# Reading a Methyltransferase Surface Through Its Binder

What does a small protein have to cover in order to hold on to this target? The target is a class I SAM-dependent methyltransferase from Actinomycetes, an enzyme of the family that transfers methyl groups from S-adenosylmethionine. The surface in question has an exposed strand at its center, a helix on either side, and loops at the edges. Much of it is greasy or aromatic, with a few charged residues around the rim.

Everything described here, structures and outcomes alike, is computed from predicted complexes judged at their interface; nothing has been measured.

Target sequence: MTARYDGQAEWYDDYIGPSASTNISWIVDLLGPGDGLCLDVGCGTGLYLEAIRSTGRTVIGLDRSADQLRRARDRDHAPLLQADATMLPFAPGTFATVTALWVSTDIDDFAGLVEEAARVLLPGGMLLFYGVHPCFNGPQSVFEKVSLTR

Starting binder sequence: MTEEEYKKKLPGKNVYSMEDEDDPNLIMFGVGENGELSEEEKKEFKEIYKIAKEVKKKYPDKLKIIIIEYN

Co-folded model of the target and the binder:
Amino acid sequence: MTARYDGQAEWYDDYIGPSASTNISWIVDLLGPGDGLCLDVGCGTGLYLEAIRSTGRTVIGLDRSADQLRRARDRDHAPLLQADATMLPFAPGTFATVTALWVSTDIDDFAGLVEEAARVLLPGGMLLFYGVHPCFNGPQSVFEKVSLTR
Amino acid sequence: MTEEEYKKKLPGKNVYSMEDEDDPNLIMFGVGENGELSEEEKKEFKEIYKIAKEVKKKYPDKLKIIIIEYN
Repeated sequence: MTARYDGQAEWYDDYIGPSASTNISWIVDLLGPGDGLCLDVGCGTGLYLEAIRSTGRTVIGLDRSADQLRRARDRDHAPLLQADATMLPFAPGTFATVTALWVSTDIDDFAGLVEEAARVLLPGGMLLFYGVHPCFNGPQSVFEKVSLTR
Repeated sequence: MTEEEYKKKLPGKNVYSMEDEDDPNLIMFGVGENGELSEEEKKEFKEIYKIAKEVKKKYPDKLKIIIIEYN
């Protein structure tokens, strides 16, 4: 049972469902109660939208994948936008909270995401980034040496 | 919420942080599921930390918490 990512929105949900449900619990704890607008960057199929809303926030989801957003619309009624996380289509100082949950980026996209999150956050606003370590775009030999240290 | 309070909410994880540099408005953790971060993982985390600090210089009243999962 293997499927390509483009057609994988349903498979992705099935694959990570149990892990996502476990992580939802303490992601909510990390966020804590709050209010105001929250942008969930890289929302995927919308797994965290209801959990974020349960903290008291008004959540908007954002992802670059139309396939992921189609599945998110079936799951949740939050507003959804298709956009690049490194070029957010919002004015500075729009959100009280930005979340980026279980996102995976290369190092340049990480930098761009953090920069854009900071720009669109209100003063004192919160970014909660929880993701897999970024991929470095360094020389191939650097990565091979890391692998060979096993 | 303080760095130590956030750390308590990461159940069962091995946590690496850059506490000695503190900016109380930027909390960054490298977390390992299966053990402490290796020296190479710590080195990578320090590079990610530098990136976040550069953004923090531009936006000193923003950014709160960044958690990076390893192993």

The binder has 71 residues. Its last strand, residues 63 to 70, lies beside the target strand that runs from Met126 to His133, and the two are joined by backbone hydrogen bonds. Its second helix sets Ile48, Ile51 and Val55 against the target helix containing Ile107, Phe110, Ala111 and Val114. Near its front end, Tyr6, Lys9 and Leu10 meet the target's Trp26, Asp29 and Leu30. The starting design is the first "current lead", and each mutant below is compared with whichever design holds that title at the time.

## The second helix and the last strand

Begin with two binder residues at one edge of the interface. Ile48, on the second helix, touches the target's Phe110 and Pro134, and Tyr70, at the end of the last strand, touches His133. How does the I48H + Y70F mutant fare against the target compared with the current lead?

Prediction: it fares better, and it becomes the current lead. His48 keeps Phe110 but loses Pro134. Phe70 now meets Trp102 and Tyr130, and its backbone bonds with Gly131 and His133. The binder also settles differently, gaining contacts near Gly125 and losing some at Leu30. A likely reason is that phenylalanine, without tyrosine's hydroxyl, suits these aromatic neighbors, but the pair was not separated, so neither substitution can claim the credit.

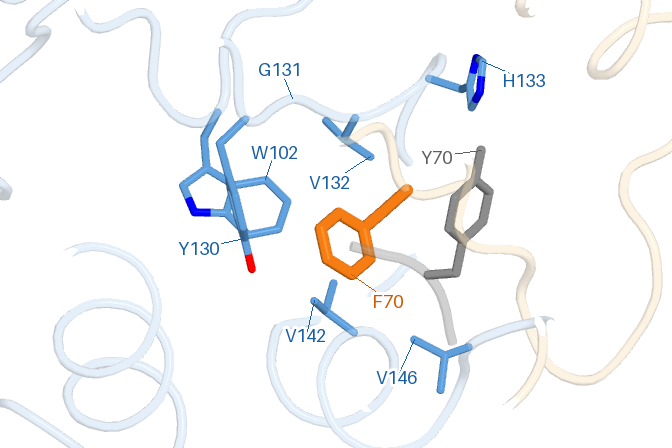
Close-up of Y70F, with the old side chain in gray, the new one in orange, and the target's Trp102, Tyr130, Gly131, Val132, His133, Val142 and Val146 in blue. In every panel, a dashed line is a polar contact in that particular model; the text goes by what most predictions agree on, which may be fewer bonds.

Now consider a residue on a different strand of the binder. Gly30 has no lasting contact with the target. Is G30A favorable or unfavorable for binding?

Prediction: neither; it looks neutral, and the current lead stays. Ala30 makes only slight contact with His133. One added methyl group at the margin probably offers too little surface to matter.

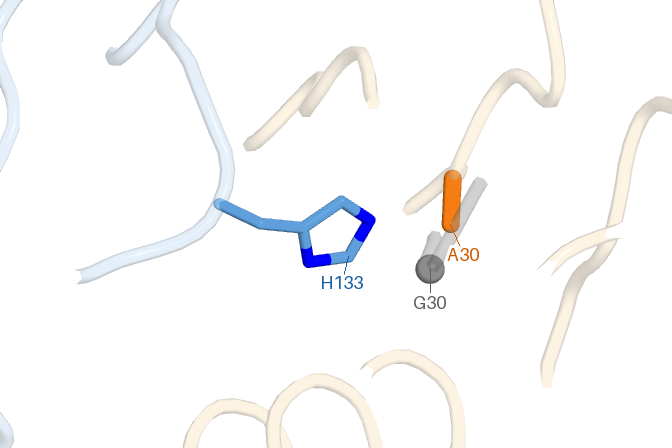
Close-up of G30A, with the target's His133 drawn.

What about a substitution in the middle of the last strand? Ile66 lies against the target's Met126 and Leu128, and its backbone bonds with Leu127 and Phe129. Tyr16, elsewhere in the binder, has no steady contact. What is the effect of Y16L + I66P on binding to the target?

Prediction: strongly negative, so the current lead stays. The model no longer settles on a trustworthy placement for this mutant, and there are no new contacts to read. Proline lacks the backbone N–H that strands use in pairing, which may be the cause, though Y16L was changed at the same time and cannot be ruled out.

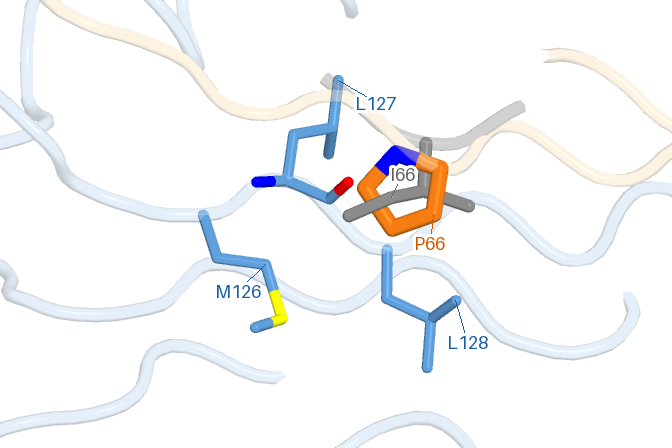
Close-up of I66P, with the target's Met126, Leu127 and Leu128 drawn.

## The front loop and the end of the strand

Move to the loop after the first helix. In the current lead, Leu10 has no steady partner on the target, although Trp26 is close by. Which is expected to bind the target more strongly, the L10F mutant or the current lead?

Prediction: neither; they look equivalent, and the current lead stays. Phe10 does reach Trp26, Phe70 touches it too, and Lys9 forms a salt bridge with Asp29. In exchange, Pro11 lets go of Trp26. The gains may simply be offset by that loss and by the binder's small shift.

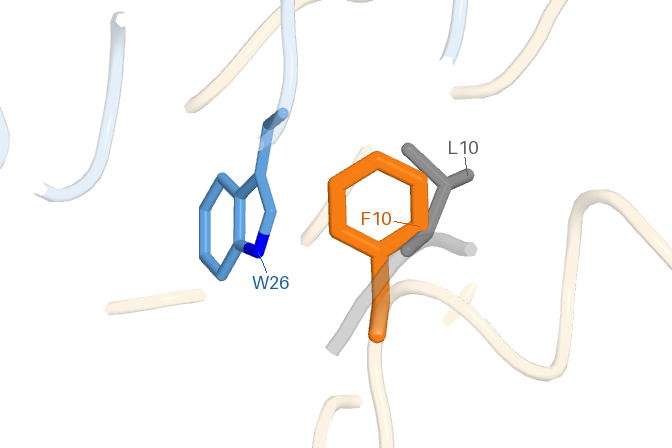
Close-up of L10F, with the target's Trp26 drawn.

Return to the strand's end, where Phe70 touches Trp102 and Tyr130 while its backbone bonds with Gly131 and His133. Asn34 sits in a loop without a steady target contact. Would N34H + F70V make the binder better?

Prediction: probably not; it looks unchanged, and the current lead stays. His34 still finds no partner. Val70 gives up Trp102 but keeps Tyr130 and both backbone bonds. The likely lesson is that a smaller hydrophobic side chain can serve here while the backbone pairing holds.

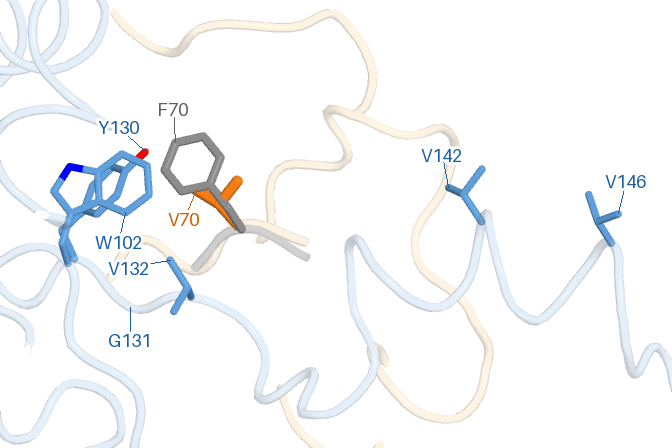
Close-up of F70V, with the target's Trp102, Tyr130, Gly131, Val132, Val142 and Val146 drawn.

Pro11, back in the front loop, rests on the target's Trp26. How does the P11S mutant compare with the current lead?

Prediction: about equally, so the current lead stays. Ser11 loses Trp26, as a small polar side chain might. Nearby, the Tyr6 side chain gains a hydrogen bond to the backbone of Leu30, and Lys9 forms a salt bridge with Asp29. These polar gains may make up for the lost contact.

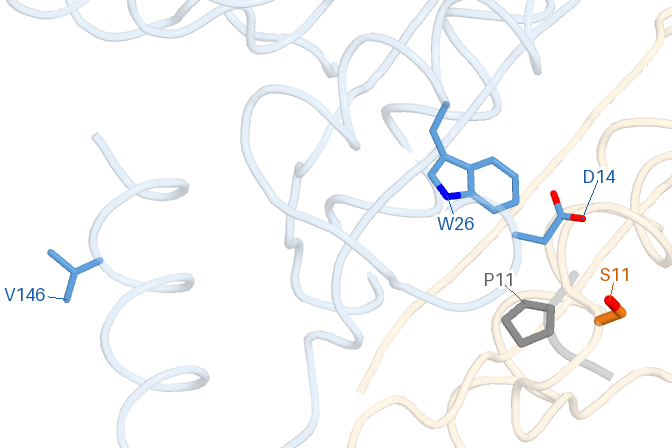
Close-up of P11S, with the target's Asp14, Trp26 and Val146 drawn.

## The second helix and the loops around it

Ile51 sits at the center of the helical contact, against the target's Ile107, Phe110 and Ala111. Tyr59, in the loop after that helix, lies on Ala118 and Arg119. Is I51Y + Y59W favorable or unfavorable for binding?

Prediction: unfavorable, and the current lead stays. Tyr51 loses Phe110 and keeps the other two neighbors, while Trp59 keeps both of its own. Tyrosine is larger and more polar than isoleucine, so it may fit this greasy spot less well. Because the two substitutions came together, that remains a suspicion.

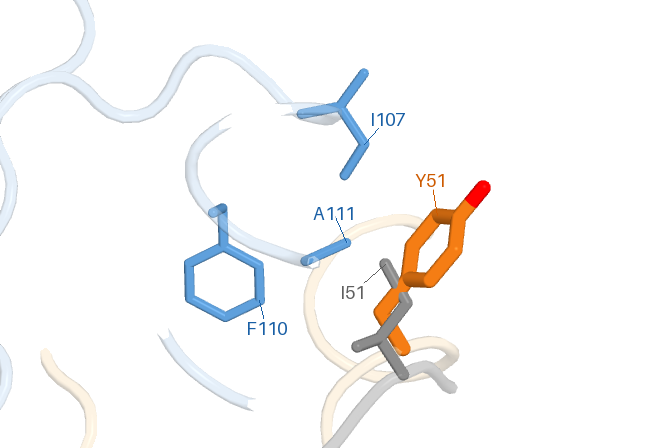
Close-up of I51Y, with the target's Ile107, Phe110 and Ala111 drawn.

Two neighbors away from the main contact come next. Neither Gly32 nor Glu33 has a steady target contact. What is the effect of G32H + E33P on binding?

Prediction: neutral, so the current lead stays. The new residues find no steady partners either. Contacts change elsewhere as the binder moves: His48 gains Ile107, while Leu63 loses Leu121 and Gly125. With nothing direct at the altered sites, a flat result is unsurprising.

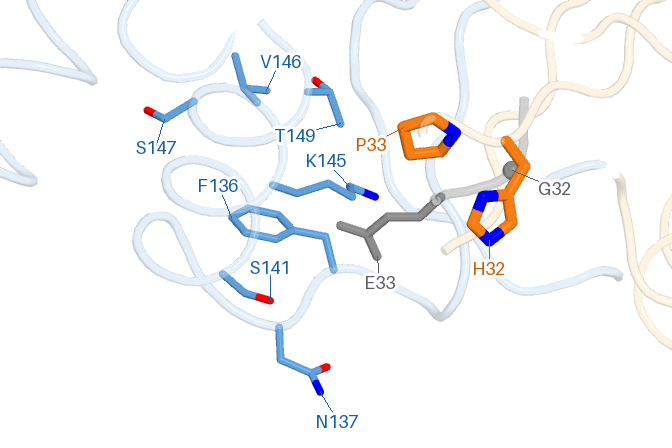
Close-up of G32H and E33P, with the target's Phe136, Asn137, Ser141, Lys145, Val146, Ser147 and Thr149 drawn.

Glu44, at the start of the second helix, touches His133 and hydrogen-bonds with it. Lys13, in the front loop, has no steady partner in the current lead. Which is expected to bind more strongly, the K13R + E44S mutant or the current lead?

Prediction: neither; the two look equivalent, and the current lead stays. Arg13 remains without a steady contact. At position 44, the backbone now makes the hydrogen bond to His133, and the serine also touches Cys135. One polar link has replaced another, which may explain the balance.

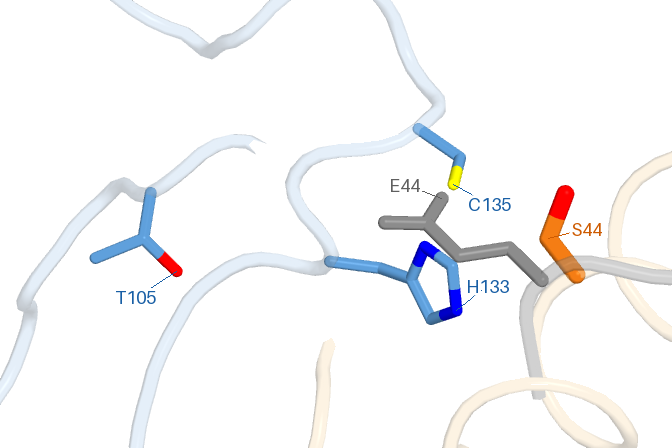
Close-up of E44S, with the target's Thr105, His133 and Cys135 drawn.

## The start of the pairing strand

Look at the first two residues of the last strand. Leu63 touches the target's Ala118, Leu121 and Gly125. Lys64 lies on Met126, and its backbone bonds with Gly125 and Leu127. Would L63I + K64L make the binder better?

Prediction: probably, yes, and this mutant becomes the current lead. The backbone bonds to Gly125 and Leu127 pass from residue 64 to residue 63, so the pairing moves along by one residue. Ile63 now touches Met126, and Leu64 touches Leu127. Replacing a charged lysine with a greasy leucine plausibly suits this hydrophobic stretch, but the pair does not show which substitution matters more.

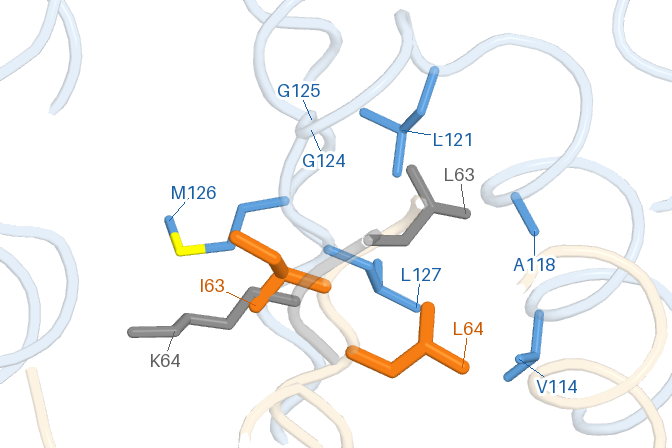
Close-up of L63I and K64L, with the target's Val114, Ala118, Leu121, Gly124, Gly125, Met126 and Leu127 drawn.

## The front loop in its new setting

Lys13 still has no steady contact with the target. How does the K13Y mutant fare against the current lead?

Prediction: about equally, so the current lead stays. Tyr13 finds no steady partner. An aromatic ring can help only where it has something to rest against, and here the model shows nothing.

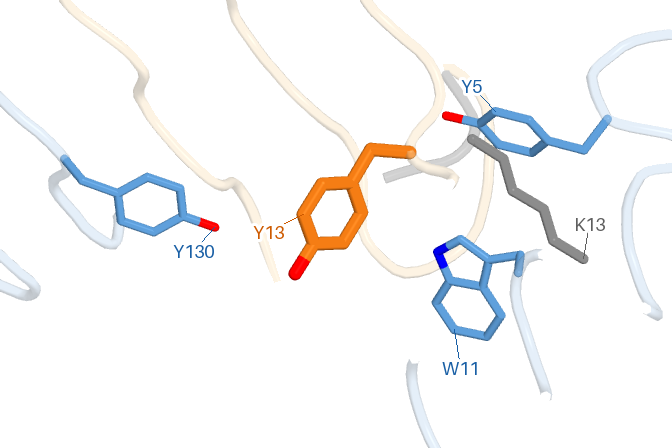
Close-up of K13Y, with the old binder laid onto the new pose and the target's Tyr5, Trp11 and Tyr130 drawn.

The binder's position has changed since L10F was first considered, and Leu10 now touches Trp26. Is L10F favorable or unfavorable for binding in this setting?

Prediction: favorable, and the mutant becomes the current lead. Phe10 touches both Trp26 and Tyr130, and Lys9 forms a salt bridge with Asp29. That salt bridge also appeared in the earlier L10F mutant, which was level with its reference, so it is unlikely to be the whole story. The added contact with Tyr130, aromatic against aromatic, is a more plausible reason.

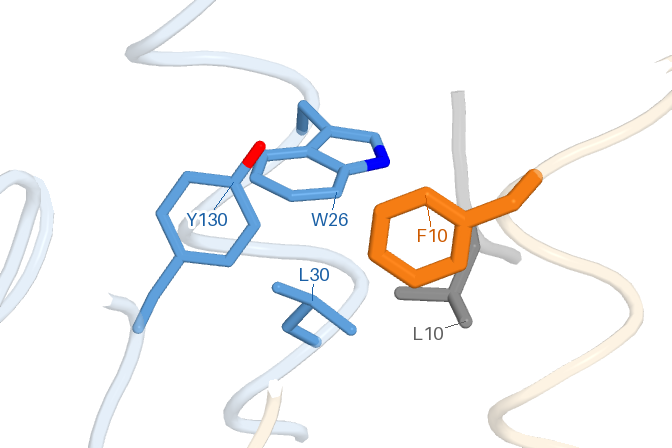
Close-up of L10F, with the target's Trp26, Leu30 and Tyr130 drawn.

## The helix face and its following loop

Ile51 still touches Ile107, Phe110 and Ala111. What is the effect of I51M on binding?

Prediction: neutral, so the current lead stays. Met51 keeps all three neighbors, and Ala52 gains Phe110. Swapping one hydrophobic side chain for another probably preserves what this spot needs.

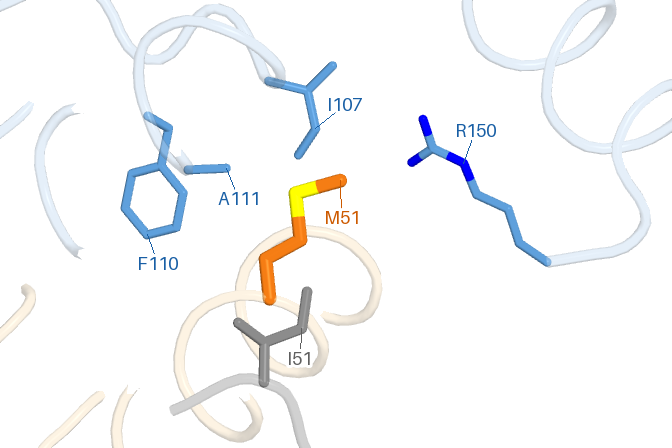
Close-up of I51M, with the target's Ile107, Phe110, Ala111 and Arg150 drawn.

One helical turn further on, Val55 touches Val114 and Glu115, while Tyr59 still lies on Ala118 and Arg119. Which is expected to bind more strongly, the V55Y + Y59S mutant or the current lead?

Prediction: neither; they look equivalent, and the current lead stays. Tyr55 keeps its neighbors and adds a hydrogen bond to Glu115, but Lys58 loses its salt bridge with that same residue. Ser59 is left with only faint contact at Ala118. The gain and the losses may cancel.

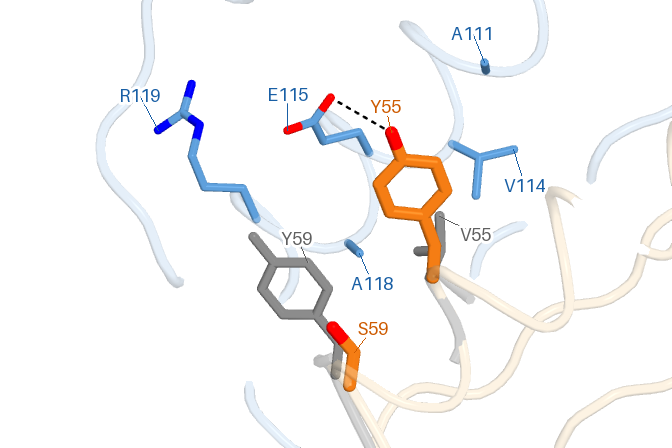
Close-up of V55Y and Y59S, with the target's Ala111, Val114, Glu115, Ala118 and Arg119 drawn.

## Both ends of the strand, and its middle

Lys62, just before the strand, reaches the backbone of Ala118 and Leu121 with hydrogen bonds from its side chain, and touches Leu121, Leu122 and Pro123. Phe70, at the far end, lies against His133. Would K62V + F70Q make the binder better?

Prediction: probably not; it looks worse, and the current lead stays. Val62 keeps only Leu121, and Gln70 has just a weak hold on His133 and Phe136. Valine's side chain cannot form hydrogen bonds, so the loss at position 62 is a reasonable suspect, but the polar glutamine at 70 may share the blame.

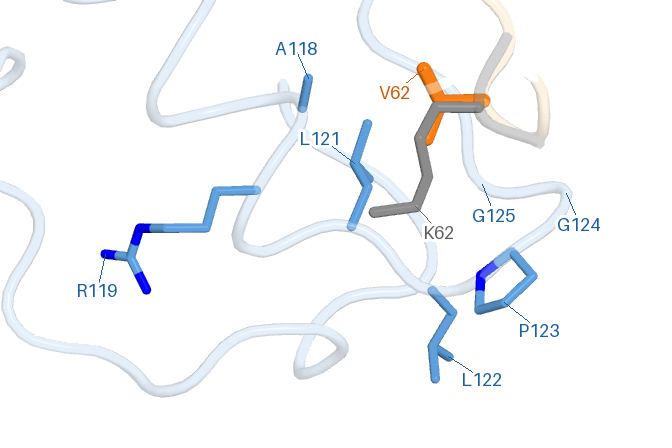
Close-up of K62V, with the target's Ala118, Arg119, Leu121, Leu122, Pro123, Gly124 and Gly125 drawn.

Ile63 touches Met126, and its backbone bonds with Gly125 and Leu127. Ile65 touches Met126 and Leu128, and its backbone bonds with Leu127 and Phe129. How does the I63S + I65A mutant fare compared with the current lead?

Prediction: about equally, so the current lead stays. Ser63 keeps every contact. Ala65 loses its side-chain neighbors but keeps both backbone bonds. The intact pairing may be what holds the result level.

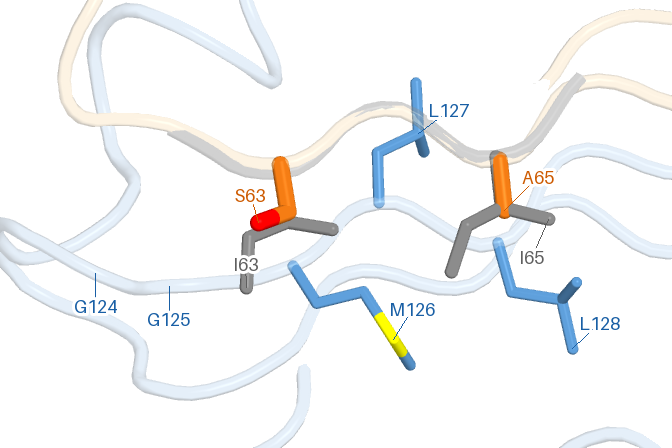
Close-up of I63S and I65A, with the target's Gly124, Gly125, Met126, Leu127 and Leu128 drawn.

Tyr59 once more, lying on Ala118 and Arg119. Is Y59K favorable or unfavorable for binding?

Prediction: neither; it looks neutral, and the current lead stays. Lys59 keeps Ala118 and loses Arg119, a residue of like charge. This site at the rim probably contributes little.

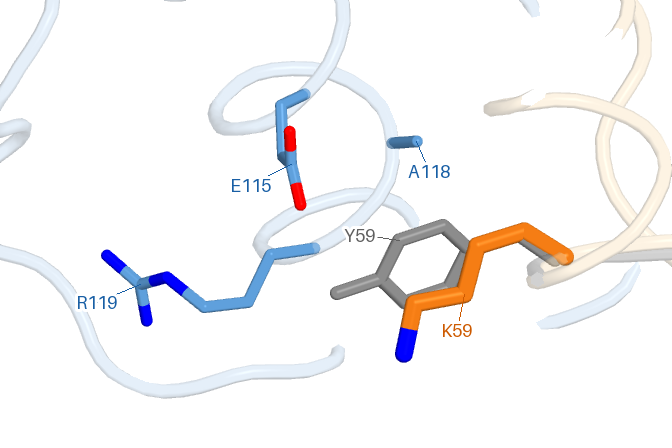
Close-up of Y59K, with the target's Glu115, Ala118 and Arg119 drawn.

## The whole interface

The overall best is therefore the L10F mutant built on the earlier changes. It carries I48H, Y70F, L63I, K64L and L10F, and is predicted to bind far better than the starting design.

Final binder sequence: MTEEEYKKKFPGKNVYSMEDEDDPNLIMFGVGENGELSEEEKKEFKEHYKIAKEVKKKYPDKILIIIIEFN

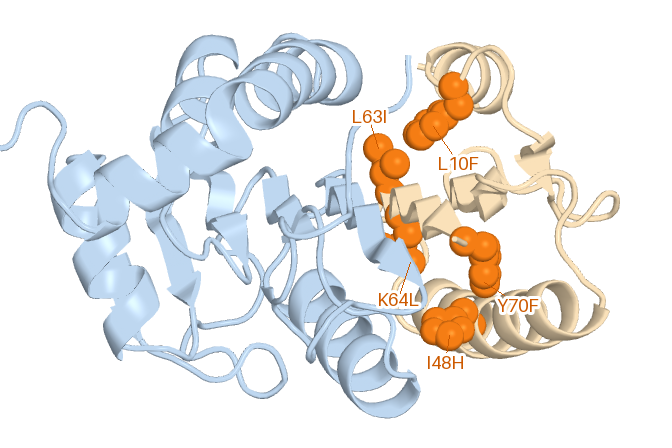
The whole final complex, with the target in pale blue, the binder in pale orange, and the side chains that differ from the start shown as orange spheres.

What, then, does this target want from a binder? Above all, the predictions favor a strand that pairs cleanly with the target's own, from Gly125 to His133. Side chains at 63 and 65 can shrink if that pairing survives. Leucine at 64 looks helpful, though it arrived together with L63I. Proline within the strand is best avoided, a caution that rests on one double mutant.

On the second helix, position 51 favors a hydrophobic side chain such as isoleucine or methionine against Ile107, Phe110 and Ala111; tyrosine is doubtful there. Position 55 accepts valine or tyrosine. Histidine at 48 belongs to the best design, where its side chain hydrogen-bonds to the backbone of Thr105, but its own share is unproven.

At the front, position 10 favors an aromatic ring when the binder sits so that the ring reaches both Trp26 and Tyr130. At the strand's two ends, the predictions favor keeping a lysine at 62 and a hydrophobic residue at 70, and avoiding valine at 62 together with glutamine at 70. Positions 13 and 59 tolerate varied side chains, and changes at 30, 32, 33 and 34 bring little, so effort is better spent where the binder meets the strand, the helix and Trp26.